The target is an Nlp-family transcriptional regulator from Rhodospirillales, possibly a single domain of it. The site combines its N-terminal loop, the following helix and a later stretch of helices and loops. The binder is a nanobody. All structures and binding effects are computational predictions, with no experimental measurement behind them.

Target sequence: MALANQHPEDVKAAVRKTGITLTALGIRAGIPGATVRKCLYTPCPKGNRVVADYLGLDLFALWPEWYDRDGNRLSSRSRKTSAARSAGHRQKAAAA

Starting nanobody: EVQLVESGGGLVQAGGSLRLSCVASGIILELYMMAWYRQPPGNERDWVATIARERINYADSVKGRFTVSRDNAKNTLYLQMNSLEPEDTATYYCWDVGNRIWGQGTLVTVSS

Co-folded model of the target and the binder:
């Protein structure tokens, strides 16, 4: 069963539908708007976490091709021994 | 005003099935990224699944047992839950990611 990242345009739309731009989100988070835009297409932990936290989702929910369930970046040689933590499920949405 | 109303929860024995519904008003559901979350008694909300357009991702704990679907004509999101286990006991919520709005939740209790 293949896991697929959410399409960049869907993530972009989700942010825009909250009433802000990716550039504005970058400003709020203290990172360049270009980083926020780029992170939708290639793994960028800082940008990815900013977007995920803002949307109230964990990294794995958005980018299972790039992150494991603990929110650690997948590499060609991941050696995660700690299984199934719900750290990425800290629910920003519940605080909103 | 955007409103999400979950339904379909109830008491079911282990191994059973339920289908939850989330009816949306004030948005066209298919245009929004949506998620299912659940909150087990005494615990934080846990992610279950996320859907946008044709892409659906599942938490490993439910993969193969739960299926998300959407009926655009009825503006309704579904969660089909099969092979239910007592650990699936929780209040299930739909989450409108773009509007940052939760539904009221629907309780699912799975008895052993």
């Amino acid at each position: 069963m293949a896991l697929a990242n959410q399409h960049p345009e869907d993530v972009k739309a989700a942010v825009r539908k909250t009433g802000i731009t990716l550039t504005a989100l970058g400003i709020r988070a203290g990172i360049p708007g270009a980083t926020v835009r780029k992170c939708l297409y290639t793994p960028c932990p800082k940008g990815n976490r900013v977007v995920a936290d803002y949307l109230g989702l964990d990294l794995f929910a958005l980018w299972p091709e790039w992150y494991d369930r603990d929110g650690n970046r997948l590499s060609s040689r991941s050696r995660k021994t700690s299984a199934a933590r719900s750290a990425g499920h800290r629910q920003k949405a519940a605080a909103a | 005003e955007v409103q999400l109303v979950e339904s379909g929860g109830g008491l079911v024995q282990a191994g059973g099935s339920l289908r939850l519904s989330c009816v949306a008003s004030g948005i066209i559901l298919e245009l929004y990224m949506m998620a299912w979350y659940r909150q087990p008694p005494g615990n934080e909300r846990d992610w279950v699944a996320t859907i946008a357009r044709e892409r659906i991702n599942y938490a490993d704990s439910v993969k193969g047992r739960f299926t998300v679907s959407r009926d655009n004509a009825k503006n309704t999101l579904y969660l089909q839950m099969n092979s239910l286990e007592p650990e699936d006991t929780a209040t299930y919520y739909c989450w409108d990611v773009g509007n940052r709005i939760w539904g009221q939740g629907t309780l699912v209790t799975v008895s052993s």

Numbering is sequential along each chain rather than by an antibody scheme. Residues are the nanobody's unless marked as the target's. Each step modifies the reference, the best design so far, and is compared with it.

## Step 1

In p.Ile28Asp + p.Leu31Asp + p.Glu54Ile + p.Arg55Met, Ile28 and Glu54 start without steady contacts. Leu31's backbone hydrogen-bonds to target Lys17, while Arg55 touches target Ala4, Asn5 and Gln6. The variant ranks higher and becomes the reference. Ile54 packs against target His7 and Asp10, and the backbones of residues 53 and 54 bond to that aspartate. Met55 retains target Ala4 and Gln6; neither new aspartate engages. Removing an acid near target Asp10 may help, though no swap is isolated.

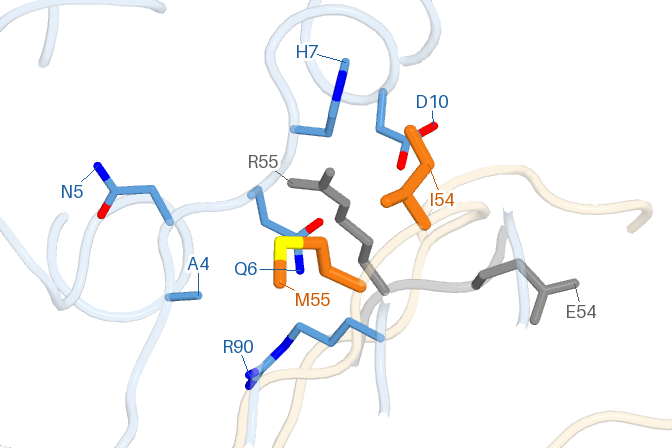
Swaps p.Arg55Met and p.Glu54Ile beside target Ala4, Gln6, His7 and Asp10, with old side chains gray, new ones orange and target residues blue. Throughout, dashed lines are the polar contacts of just the one model drawn; the text follows the consensus of the predictions, so the two can differ.

## Step 2

The swaps are p.Met33Ile + p.Val97Gly + p.Gly98Pro + p.Asn99Ala. Met33 contacts target Gln6, Asp10, Val11, Ala14 and Leu62, and Val97 contacts target Leu55 and Leu57; the other two only graze the surface. This design scores below the reference. Pro98 meets target Ala14 and Lys17, but Ile33 reaches only target Val11 and Ala14, and Gly97 scarcely touches. Lost hydrophobic packing probably outweighs the gain.

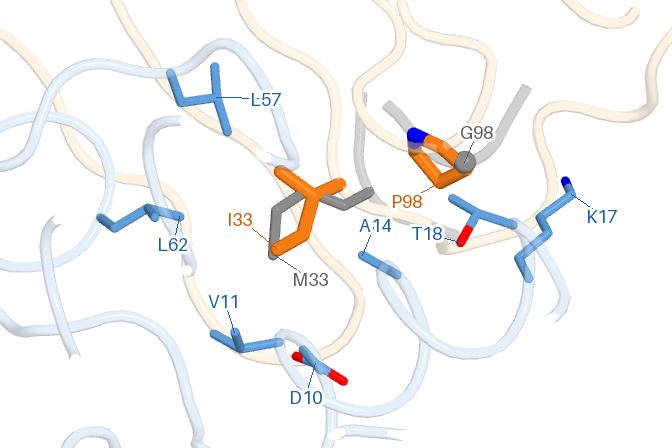
Swaps p.Met33Ile and p.Gly98Pro near target Val11, Ala14 and Lys17.

## Step 3

In p.Arg53Met + p.Ile54Met + p.Tyr58Trp + p.Gly98Tyr, the first two residues bond to target Asp10 through their backbones, and the others make glancing contacts. The result ranks lower. Both bonds survive, Met54 adds target Glu9, and Tyr98 packs on target Lys17 and Thr18, so the contacts do not explain the decline.

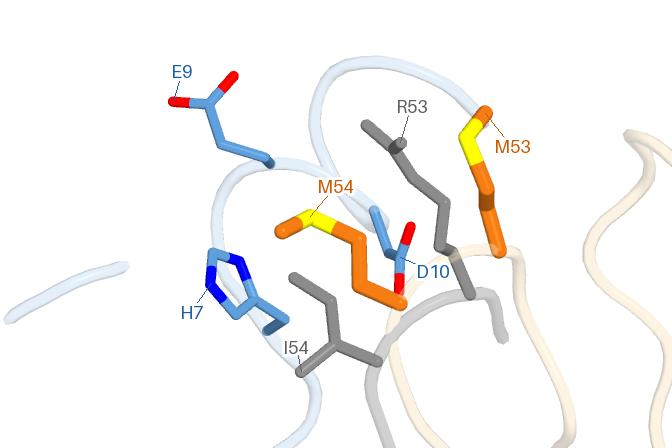
Swaps p.Ile54Met and p.Arg53Met with target His7, Glu9 and Asp10.

## Step 4

The single swap p.Ile54Asp replaces the CDR2 residue lying against target His7 and Asp10. The variant is expected to be a much weaker binder. Asp54 makes no steady contact, and Arg53 loses its backbone bond. Target Glu9 and Asp10 likely repel the carboxylate, consistent with the original Glu54 also staying unengaged.

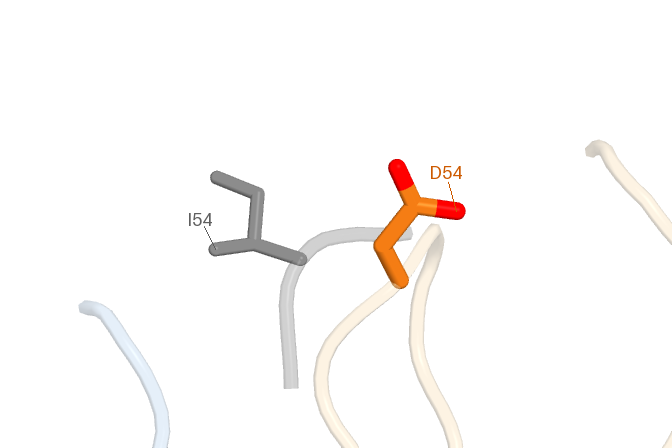
Swap p.Ile54Asp, with no target residue close enough to draw.

## Step 5

Next, p.Tyr32Glu + p.Ile54Ser + p.Met55Trp + p.Asn99Tyr alters Tyr32, on target Ala13 and Lys17, the CDR2 pair along target Ala4 to Asp10, and the marginal Asn99. It scores far below the reference, and no reliable complex is predicted. Lost packing or tryptophan's bulk could each contribute.

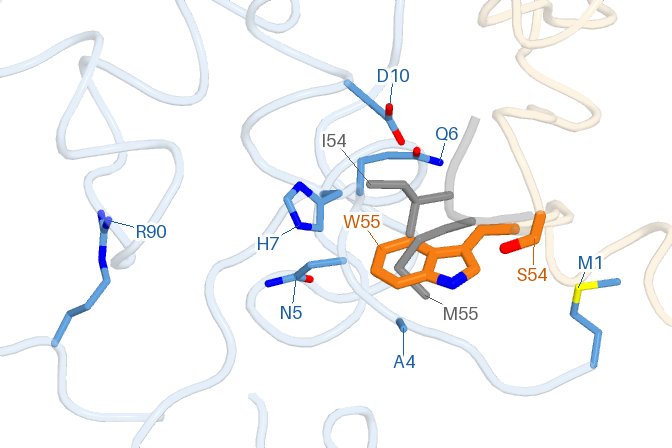
Swaps p.Met55Trp and p.Ile54Ser near target Ala4, Gln6, His7 and Asp10.

## Step 6

In p.Tyr32Met + p.Ala52Thr + p.Asn99Trp + p.Arg100Tyr, Tyr32 and Asn99 border target Lys17, Ala52 rests on target Asp10, and Arg100 touches target Thr18 and bonds to target Tyr54's backbone. The design ranks much lower, with an uncertain pose. Losing arginine's hydrogen bond is one possible cause among several.

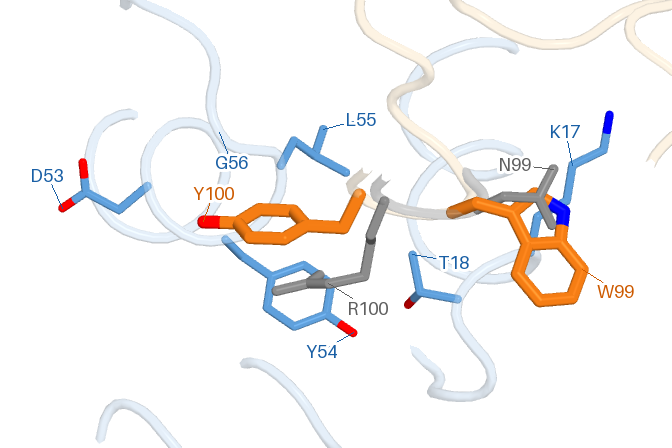
Swaps p.Arg100Tyr and p.Asn99Trp near target Lys17, Thr18 and Tyr54.

## Step 7

On its own, p.Arg100Ser shortens the CDR3 side chain that reaches target Thr18 and Tyr54. A weaker binder is expected. Ser100 has no steady partner, and Trp95 loses its bond to target Leu55. A new salt bridge from Asp96 to target Lys17 and a backbone bond from Gly98 to target Leu55 apparently cannot compensate.

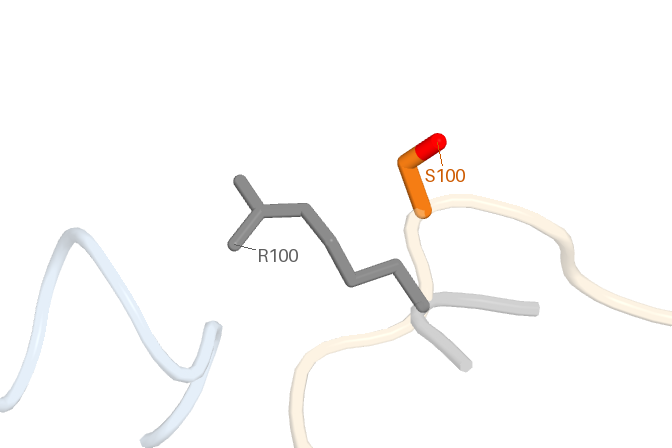
Swap p.Arg100Ser, with no target residue within drawing range.

## Step 8

The swap p.Gly98Lys adds a side chain where glycine brushes target Ala14, Lys17 and Thr18. This variant scores above the reference and replaces it. Lys98 packs against target Lys17, presumably through its hydrocarbon stem. Asp31 now forms a salt bridge with that target lysine, Asn57 bonds to target Gln6, and Trp95 to target Gly56. The benefit may therefore be partly indirect.

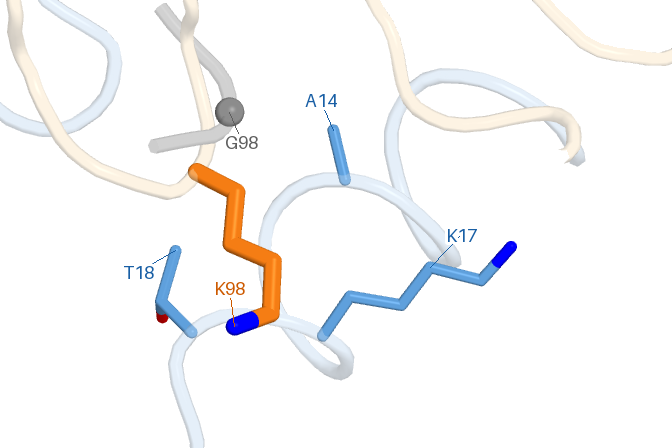
Swap p.Gly98Lys beside target Ala14, Lys17 and Thr18.

## Step 9

The set p.Asp31Thr + p.Thr50Lys + p.Asn57Leu + p.Arg100Thr changes Asp31, paired with target Lys17; Asn57, bonded to target Ala4, Gln6 and Ala61; Thr50, grazing the latter two; and Arg100, bonded to target Tyr54. It ranks far lower and cannot be placed with confidence. Removing several polar links together is a plausible cause.

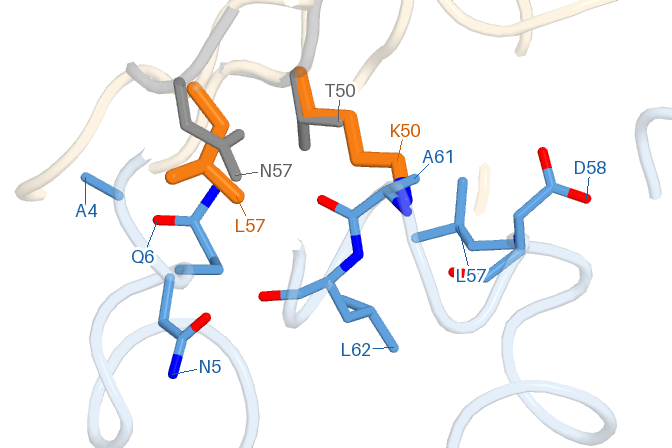
Swaps p.Asn57Leu and p.Thr50Lys overlaid on the reference pose near target Ala4, Gln6 and Ala61.

## Step 10

With p.Asn57Ser, a smaller polar residue replaces the one bonding to target Ala4, Gln6 and Ala61. The design is expected to be a stronger binder and is carried forward. Ser57 keeps the first two bonds, Thr50 takes over target Ala61, and Trp47 gains target Pro64, although Met55 loses a backbone bond to target Asp10. Serine may let the surfaces settle closer.

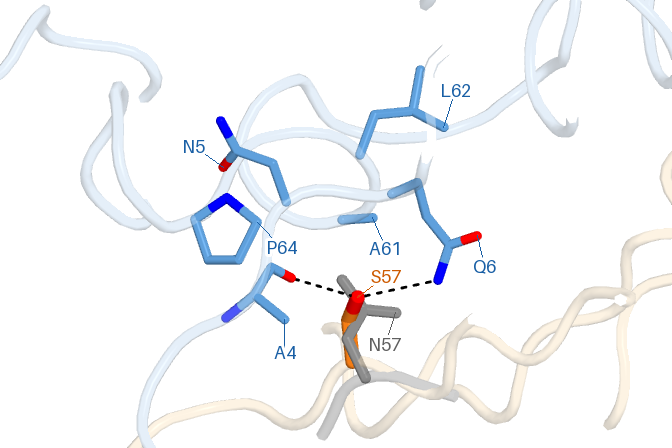
Swap p.Asn57Ser among target Ala4, Gln6, Ala61 and Pro64.

## Step 11

In p.Asp31Leu + p.Tyr32His + p.Met55Gly + p.Lys98Gly, Met55 contacts target Ala4 and Gln6, and the other three engage target Lys17. The variant scores well below the reference. His32 still packs on the lysine, but the salt bridge disappears and Gly98 makes only slight contact. Gly55 bonds to target Asp10 without packing. Both regions probably suffer.

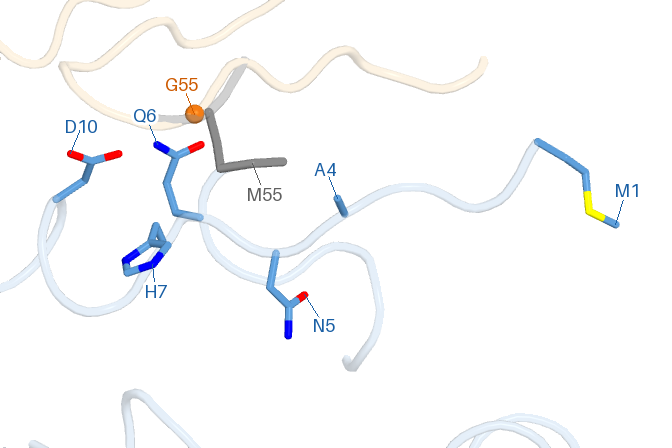
Swap p.Met55Gly near target Ala4, Gln6 and Asp10.

## Step 12

The swap p.Trp95Phe replaces a ring that packs on target Gly56 and Leu57 and bonds to the backbone of target Leu55 and Gly56. Much weaker binding is predicted. Phe95 holds no steady contact, and the nanobody shifts, breaking bonds made by Met55 and Ser57. Phenylalanine lacks tryptophan's size and ring NH, which likely anchor this region.

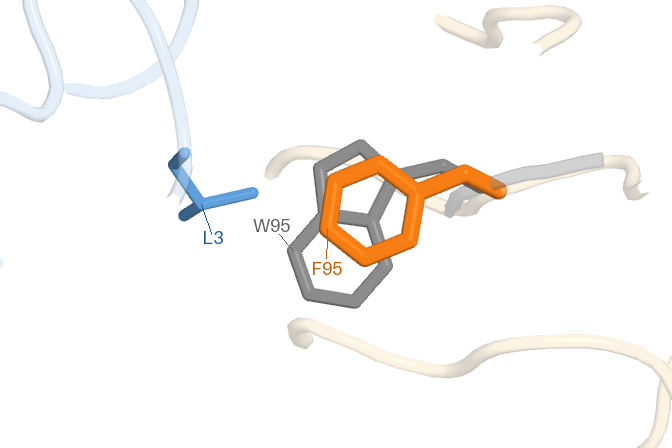
Swap p.Trp95Phe, with target Leu3 drawn.

## Step 13

Here p.Arg53Ile changes a residue whose backbone bonds to target Asp10. The design ranks far lower, without a dependable pose. A backbone contact does not explain this directly; arginine's charge may complement the acidic surface, or branched isoleucine may distort CDR2.

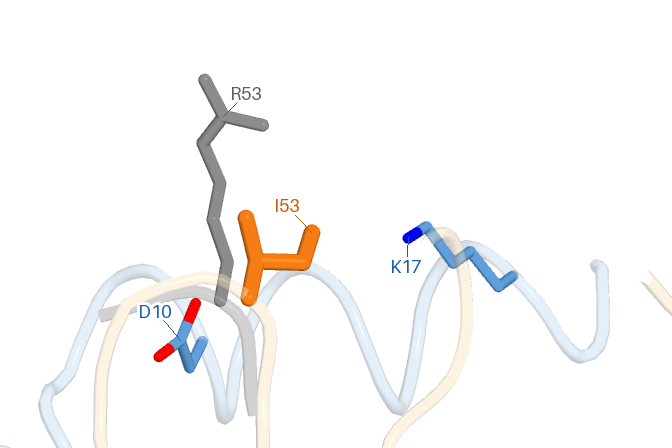
Swap p.Arg53Ile overlaid on the reference pose, with target Asp10 and Lys17.

## Step 14

The swap p.Met33Lys acts on the CDR1 residue nestled among target Gln6, Asp10, Val11, Ala14 and Leu62. It scores far below the reference, and the binding mode is unresolved. Lysine has similar reach, but burying its charge in this largely nonpolar patch is probably costly.

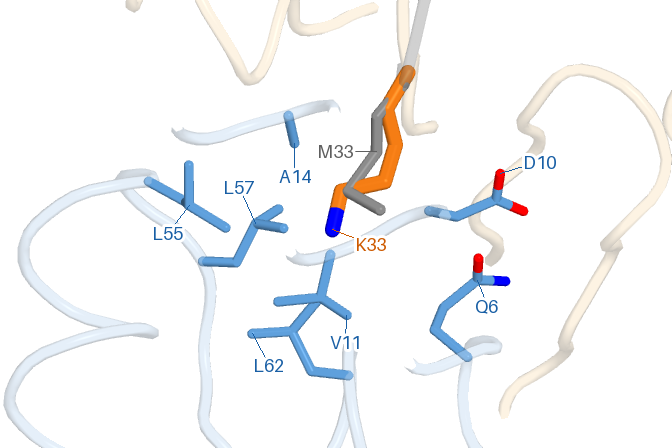
Swap p.Met33Lys overlaid on the reference pose near target Val11, Ala14 and Leu62.

## Step 15

With p.Arg100Asp, the charge reverses at a residue that packs on and hydrogen-bonds to target Tyr54. A far weaker binder is expected, and no convincing pose emerges. Aspartate is short, like serine, and cannot donate a hydrogen bond to a backbone carbonyl; its charge may add to the penalty.

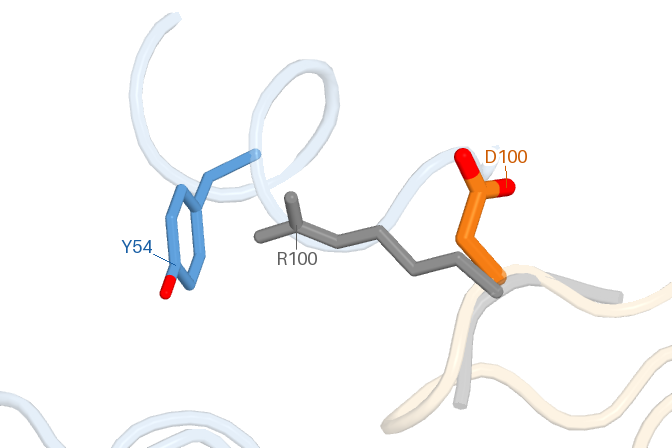
Swap p.Arg100Asp overlaid on the reference pose beside target Tyr54.

## Step 16

In p.Thr50His + p.Trp95Gln + p.Val97Leu + p.Arg100Ile, Thr50 bonds to target Gln6 and Ala61, while the CDR3 trio covers target Tyr54 to Leu57. The variant ranks much lower, and its placement is unreliable. Positions 95 and 100 have each proved sensitive alone, so the other swaps cannot be judged.

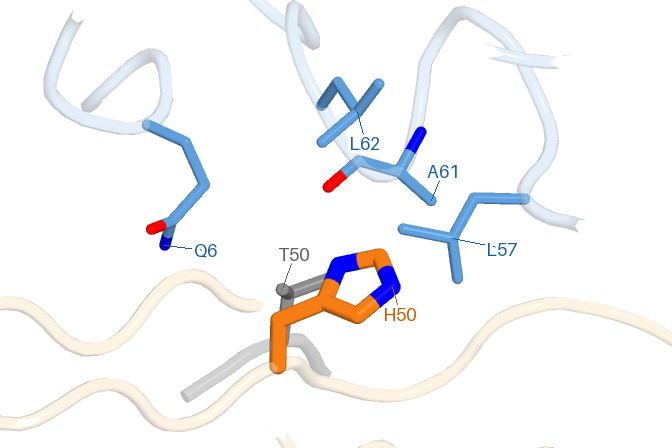
Swap p.Thr50His overlaid on the reference pose near target Gln6, Ala61 and Leu62.

## Step 17

Taken alone, p.Met55Gly removes the side chain from a residue that packs on target Ala4 and backbone-bonds to target Gln6. The score falls far below the reference's. Gly55 loses contact, the pose moves, and Trp47 and Thr50 each lose an interaction. Missing packing and a more flexible CDR2 are likely reasons, and may also account for step 11.

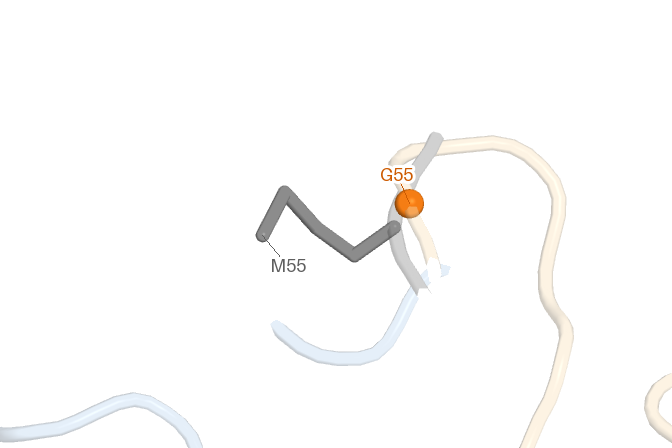
Swap p.Met55Gly, with no target residue near enough to show.

## Step 18

The combination p.Asp31Ser + p.Ile54Leu + p.Lys98Gln + p.Arg100Ser replaces two partners of target Lys17, the isoleucine on target His7 and Asp10, and the arginine on target Tyr54. It ranks far lower, with no trustworthy pose. Ser100 was already unfavorable alone and the salt bridge cannot form, so leucine need not be responsible.

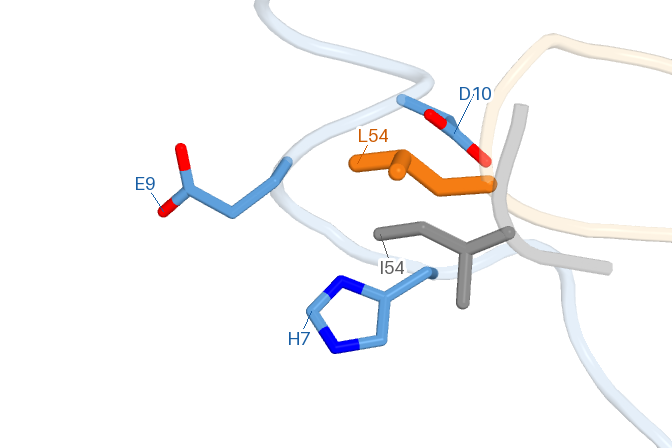
Swap p.Ile54Leu overlaid on the reference pose near target His7, Glu9 and Asp10.

## Final design and target preferences

The best design, from step 10, carries p.Ile28Asp + p.Leu31Asp + p.Glu54Ile + p.Arg55Met + p.Asn57Ser + p.Gly98Lys. It ranks far above the start and has a confidently predicted interface.

Final nanobody: EVQLVESGGGLVQAGGSLRLSCVASGIDLEDYMMAWYRQPPGNERDWVATIARIMISYADSVKGRFTVSRDNAKNTLYLQMNSLEPEDTATYYCWDVKNRIWGQGTLVTVSS

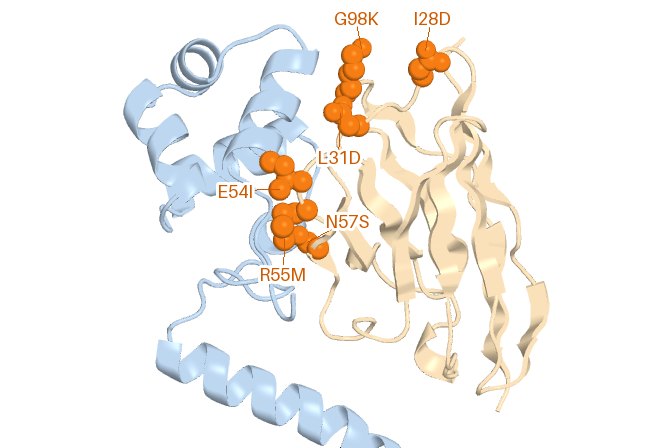
The final complex, with the target pale blue, the nanobody pale orange and changed side chains as orange spheres.

The predictions favor a nonpolar center edged by hydrogen bonds. Met33 supplies an uncharged, flexible chain for target Val11, Ala14 and Leu62, with Val97 on target Leu55 and Leu57 and framework Tyr37 and Trp47 alongside. CDR2 follows the target's N-terminal segment, favoring arginine at 53, hydrophobic Ile54 and Met55, and small polar Ser57 working with Thr50. The target's Tyr54 to Leu57 stretch suits the large hydrogen-bond donors Trp95 and Arg100, while target Lys17 is met by acidic Asp31 and packing from Tyr32 and Lys98.

The predictions disfavor lysine at 33, isoleucine at 53, an acid at 54, glycine at 55, phenylalanine at 95, and short side chains at 100.